Reshaping a minibinder for the chaperone Skp

The binder covers a long, mostly helical surface of the bacterial chaperone Skp, where leucines and isoleucines lie among glutamines and charged side chains. It has 74 residues and meets the target mainly through its second helix. All structures and binding effects described here are computed, and none is measured.

Target sequence: MKKVVNSALLILSMLAVPFAANAADKIVVVDMQKVFEQLPQRETVAQAINAEFGDRIAEVQKMQDDLRADMEKQQRDAALMNDKQKTDLARQIEGAQADLQLKGKALDEDLRRRQGEEQNKLLMQVQQAINALAEKEQYDLIIQRGAVVFASEKTDISDKVVEALSKGK

Starting binder: MVTIDGNTLTVEYEDETYEFDLSDADSFDLKDEVKEFPEFIRILIRIKLIKHYFENGEFPPPKILAFLESEDDD

The predicted pose of the binder on its target:
């Protein structure tokens, strides 16, 4: 900050005209985390994810259940098995672990990619609702609540944004 | 193996049972806690957590979100 000036006279003038600052600018805040947490569209996203990935999630769950059963058999029956039986079961378990890891890793990668895509869609819808609300209410500036030190409750428009998204506007 | 019941993540491995209270996620660090597990268990944990938060319509707490966003596993 190279200029230190001042303008003591200008500062005093501006103290005399707080009305002009309030009348000219509507500055509000939005808590984006609160908005995302209250969106009714979240259930629609959950249903879409289950429809797309439900069968693959169920397959991985069954592979886990089968692997668990084999591992419990290995532990429970250890004293009752000969060396060949122990080796055969250990090899079966290793193969099942490798299969689960292969399919699980692909599913995890696909789930994370789809989750990111759905979050971006919701963010765009929220931005559109914010823009429409700002035009209607004539807001001049909207700041994310996490970026401010203080904002009064009446400057927080998060509930209005959630209401607008619930109506589909 | 890996299950989530309510807010309790349970991992059963080598005759040990590990429980993590997802409602108190600041009390543990999943990346450190699951580091010693085989990769297929760590993958199961990730899949179950993603499913859990999607179905509940909840944002993961910061530490869990950091674990889920950790894409570069060695």

Each variant is built on the running best and compared with it. Replacements are always in the binder, and target residues are marked as Skp's.

1. Q: What does F40M do to the starting design, where the F40 ring rests against Skp's L67, Q97 and Q101? A: Predicted binding is weaker. Methionine reaches Skp's L100 but gives up the ring's partners, and binder D15 loses its hydrogen bond to Skp's Q75. A flexible chain probably covers this patch less well than a broad ring.

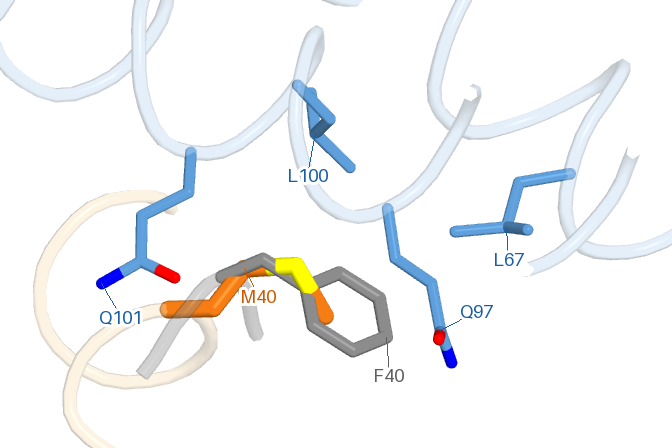
F40M near Skp's L67, Q97, L100 and Q101, with the old side chain gray, the new one orange and target residues blue. In every panel, a dashed line is a polar contact in that particular model; some don't hold up in repeat predictions, and the text doesn't count them.

2. Q: Binder I43 lies against Skp's Q101, G104 and K105, while R46 forms a salt bridge with Skp's D108 close to its R112. How does I43Y+R46Q fare? A: It underperforms in silico. Tyrosine keeps the isoleucine's partners and adds Skp's D108, but glutamine cannot form the salt bridge. That loss may matter, although the replacements are not tested separately.

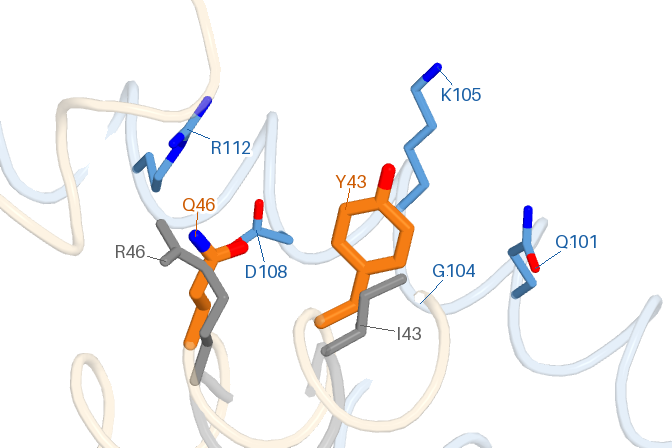
I43Y+R46Q with Skp's Q101, G104, K105, D108 and R112.

3. Q: Back at the ring that meets Skp's L67, Q97 and Q101, what comes of F40I? A: Predicted affinity falls. Isoleucine touches Skp's L100 and Q101 but misses L67 and Q97. Together with methionine, this suggests that the position needs the ring's reach as well as its hydrophobicity.

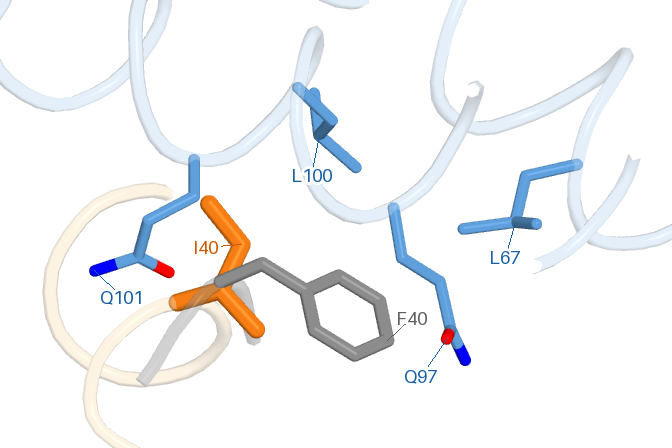
F40I with Skp's L67, Q97, L100 and Q101.

4. Q: What happens when E12D shortens the acid paired with Skp's R68? A: Predicted binding is about the same, and the starting design stays. Aspartate makes no lasting target contact, so the salt bridge seems to contribute little, as is common for exposed charge pairs.

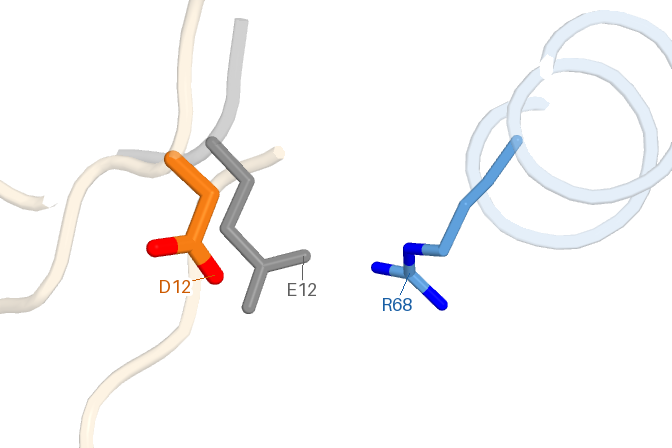
E12D beside Skp's R68.

5. Q: Binder I47 sits against Skp's G104, L107 and D108, and F59 against its F36. What is the effect of I47L+F59M? A: Predicted binding is far weaker. The complex cannot be modelled reliably, so there are no new contacts to interpret. Both replacements stay hydrophobic, which hints that shape matters at one or both sites.

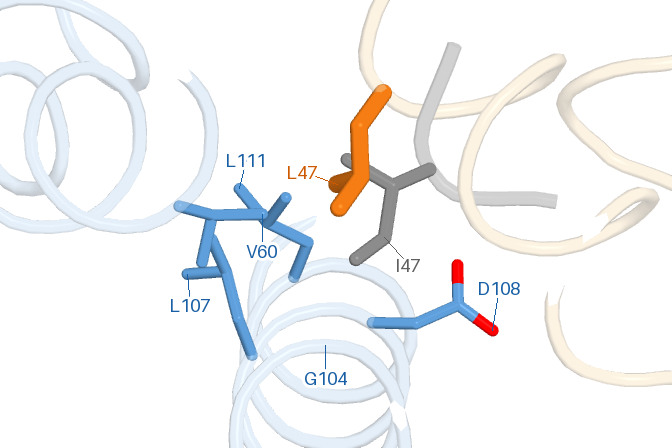
I47L with Skp's V60, G104, L107, D108 and L111.

6. Q: How does I43D change things at the isoleucine facing Skp's Q101, G104 and K105? A: It is computed to be highly unfavorable, again without a dependable binding arrangement. Aspartate probably covers the glycine poorly and brings a negative charge near Skp's D108, despite the neighboring lysine.

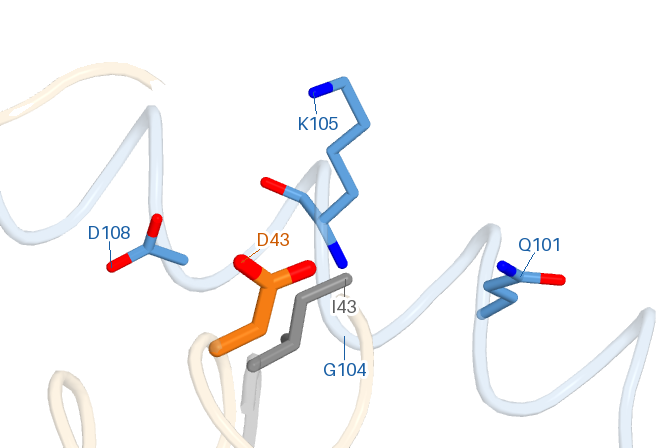
I43D with Skp's Q101, G104, K105 and D108.

7. Q: Loop residue E58 only grazes Skp's R42. What follows from E58Q? A: Predicted affinity rises, and this becomes the running best. Q58 makes a backbone hydrogen bond with Skp's R42, while the one between binder L68 and Skp's R112 disappears. This exchange does not clearly explain the gain; the loop may simply sit better without the charge.

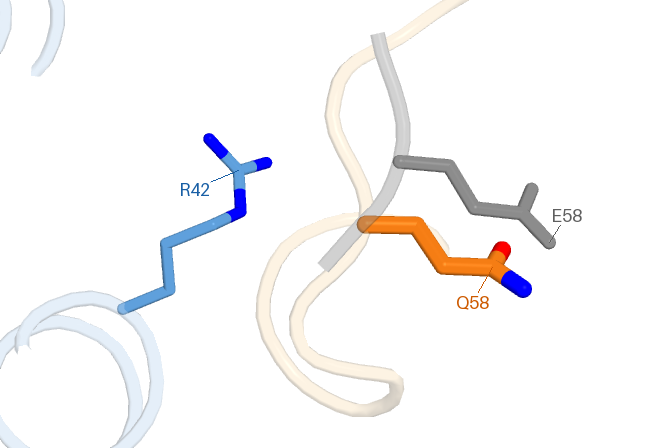
E58Q beside Skp's R42.

8. Q: What about P62L, at a proline in the third helix with no regular target contact? A: The variant underperforms in silico. Leucine merely brushes Skp's Q33, perhaps too little to repay the loss of proline's backbone rigidity.

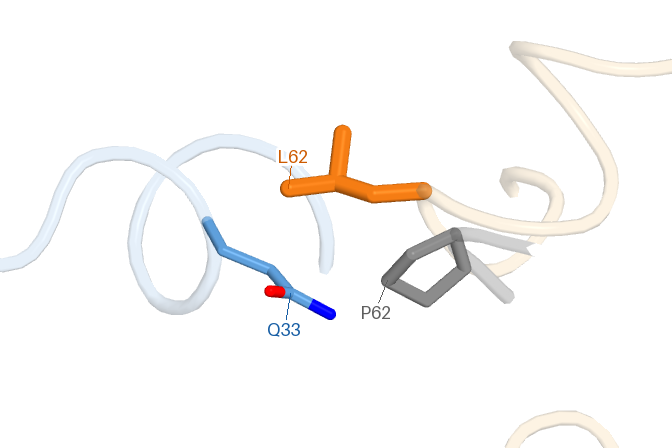
P62L near Skp's Q33.

9. Q: Binder T3 has no stable partner on the target, and K48 hydrogen bonds to Skp's Q61. Where does T3S+K48Y lead? A: Predicted binding is stronger, and both replacements carry forward. Y48 lies against Skp's Q61 and Q64 and hydrogen bonds to the latter, while binder I47 gains Skp's L111. With S3 still uninvolved, tyrosine's flat ring and hydroxyl are the likelier cause, though this is not isolated.

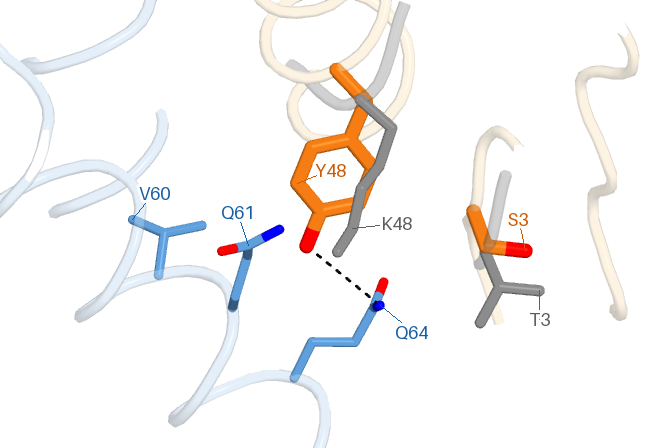
T3S+K48Y with Skp's V60, Q61 and Q64.

10. Q: How does E55D+S70T compare, given that E55 skims Skp's A46 and S70 has a backbone hydrogen bond with Skp's R112? A: Predicted affinity is essentially unchanged, so neither is kept. D55 hydrogen bonds to Skp's N50, but T70 loses its contact and binder Y48 lies less closely against Skp's Q64. Gains and losses may cancel.

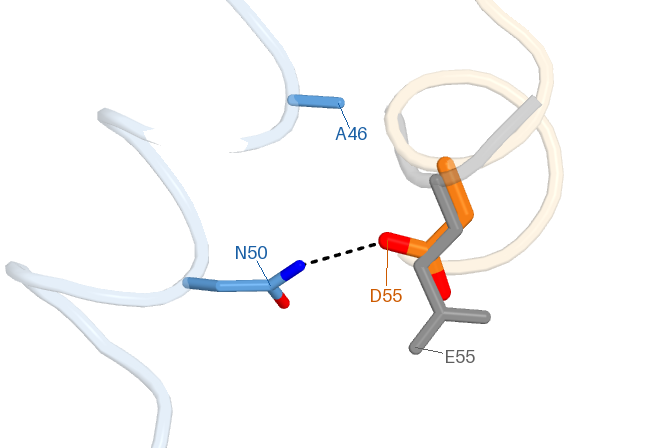
E55D with Skp's A46 and N50.

11. Q: In the running best, V34 has no steady target contact, Q58 now only grazes Skp's R42, and L65 lightly touches its Q115 and Q119. What does V34T+Q58L+L65Q bring? A: It outperforms in silico and becomes the running best. L58 nestles against Skp's E118, Q119 and L122, with a backbone hydrogen bond to Q119. Q65 also hydrogen bonds to Skp's Q119, binder F59 gains Skp's L123, and T34 stays uninvolved. The loop plausibly buries more nonpolar surface, but the credit belongs to the set.

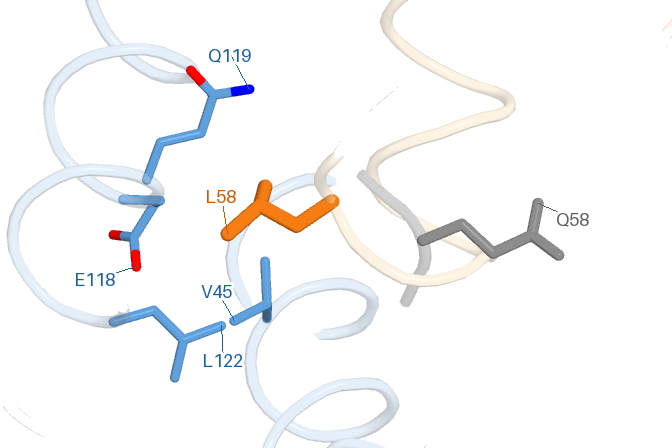
Q58L, with the old binder laid onto the new pose, near Skp's V45, E118, Q119 and L122.

12. Q: Binder M1 contacts Skp's Q64, L67 and R68; F54 its V45, I49, R114, Q115 and E118; and F59 its F36, Q119, L122 and L123. What results from M1Q+F54A+F59R? A: Predicted affinity falls sharply. Q1 hydrogen bonds to Skp's R68 but leaves L67, A54 retains only Skp's I49, and R59 makes just glancing contact. Removing both rings likely uncovers much hydrophobic surface, though the blame cannot be divided.

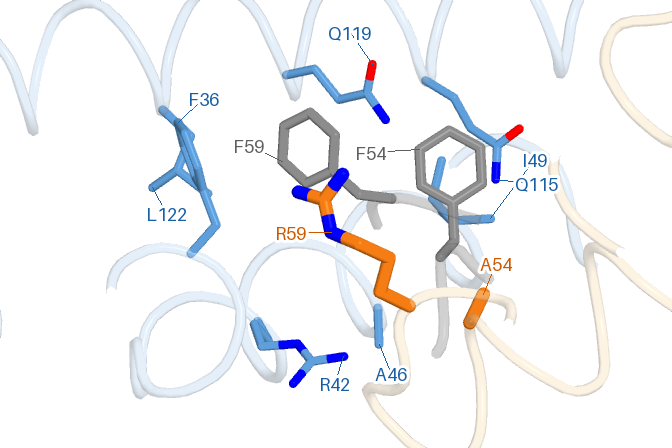
F54A+F59R with Skp's F36, R42, A46, I49, Q115, Q119 and L122.

13. Q: With L44 against Skp's Q64 and L100, and R46 against its D108, how does L44N+R46N do? A: Predicted binding is much weaker. Both asparagines hardly reach the target, and binder Q65 and E71 lose their polar links to Skp's Q119 and R112. Short polar side chains probably leave the central helix poorly seated.

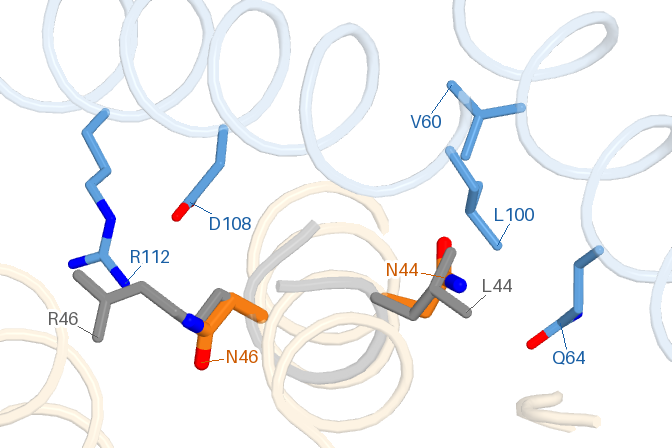
L44N+R46N with Skp's V60, Q64, L100, D108 and R112.

14. Q: Binder V2 has a backbone hydrogen bond with Skp's Q64, E12 pairs with its R68, and E39 hydrogen bonds to its Q101. What if V2A+E12D+E39D shortens them all? A: The computed effect is neutral, and the running best stands. A2 keeps the backbone bond, D12 loses the salt bridge and D39 only skims Skp's Q101. These side chains appear to carry little of the interface.

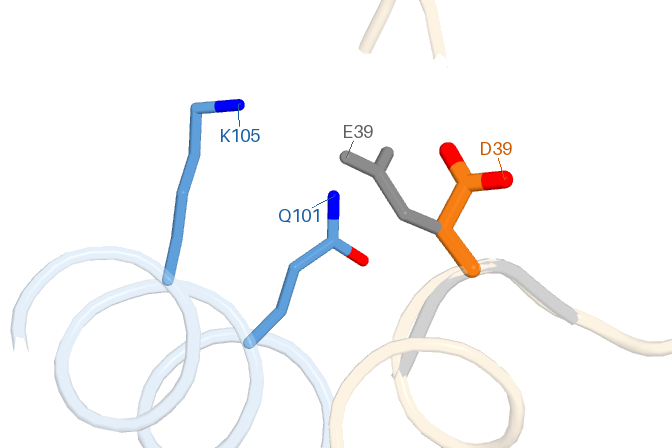
E39D with Skp's Q101 and K105.

15. Q: How does L44N+E71D turn out, replacing the leucine at Skp's Q64 and L100 and the glutamate that forms a salt bridge with Skp's R112? A: It is computed to be unfavorable. N44 only brushes Skp's V60 and Q64, and D71 lets go of the target. Both variants containing L44N do worse, which implicates the missing leucine, although it is never changed alone.

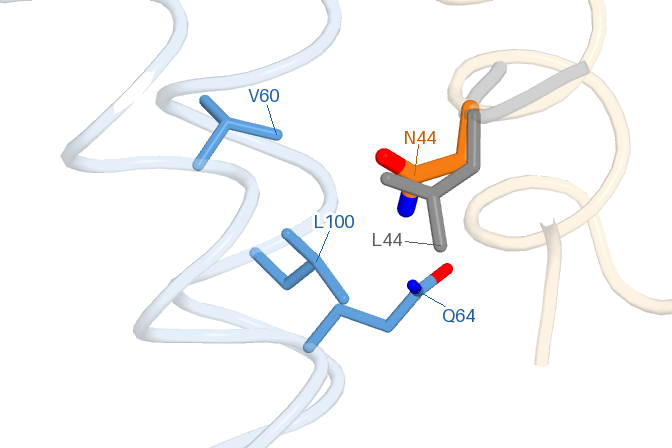
L44N with Skp's V60, Q64 and L100.

16. Q: What does I43H+F59L do, with I43 at Skp's Q101, G104 and K105, and F59 at its F36, Q119, L122 and L123? A: Predicted binding holds about level, and the pair is not kept. H43 still covers Skp's G104 and K105 and hydrogen bonds to D108, which histidine can complement where aspartate cannot. L59 keeps Skp's F36, adds M32 and a backbone hydrogen bond to Q33, and leaves its other partners. The new contacts may offset the lost ones.

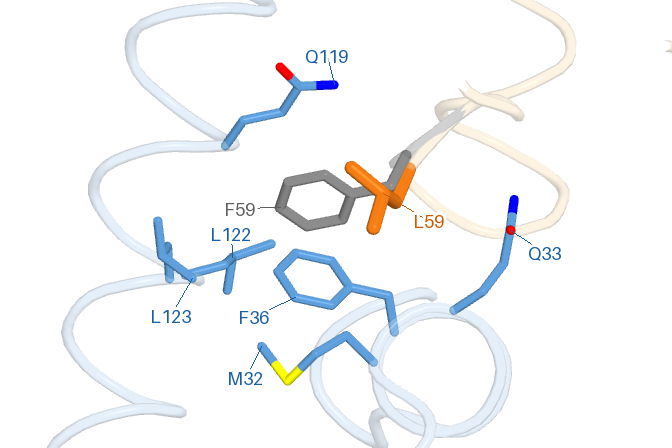
F59L with Skp's M32, Q33, F36, Q119, L122 and L123.

The best design overall is variant 11, whose predicted binding is far stronger than the start's and whose interface is modelled with confidence. Relative to the start, it carries T3S+V34T+K48Y+E58L+L65Q.

Final binder: MVSIDGNTLTVEYEDETYEFDLSDADSFDLKDETKEFPEFIRILIRIYLIKHYFENGLFPPPKIQAFLESEDDD

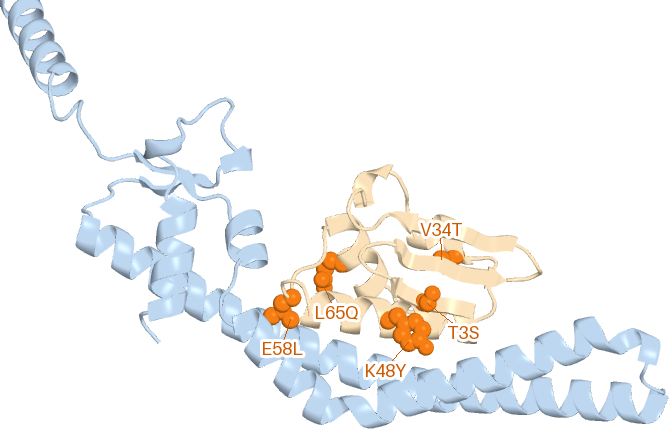
The whole final complex, with Skp pale blue, the binder pale orange and side chains that differ from the start as orange spheres.

What does Skp want from a binder? The predictions favor a largely hydrophobic face on the second helix: F40 spanning Skp's L67 to Q101, I43 and I47 over its G104, L44 at its L100, and F54 at its V45 and I49. They also favor an uncharged loop, with L58 and a large nonpolar residue at 59 covering Skp's F36 and L122. Among the polar side chains, the favored design has Y48 at Skp's Q61 and Q64, Q65 at its Q119, and R46 at its D108. Support for most of these choices comes from combined replacements, and the acids at binder positions 12 and 39 appear to matter less.

The predictions argue against methionine or isoleucine at binder position 40, aspartate at 43 and leucine at 62. They also disfavor combinations that put asparagine at 44, strip the rings from both 54 and 59, or pair leucine at 47 with methionine at 59.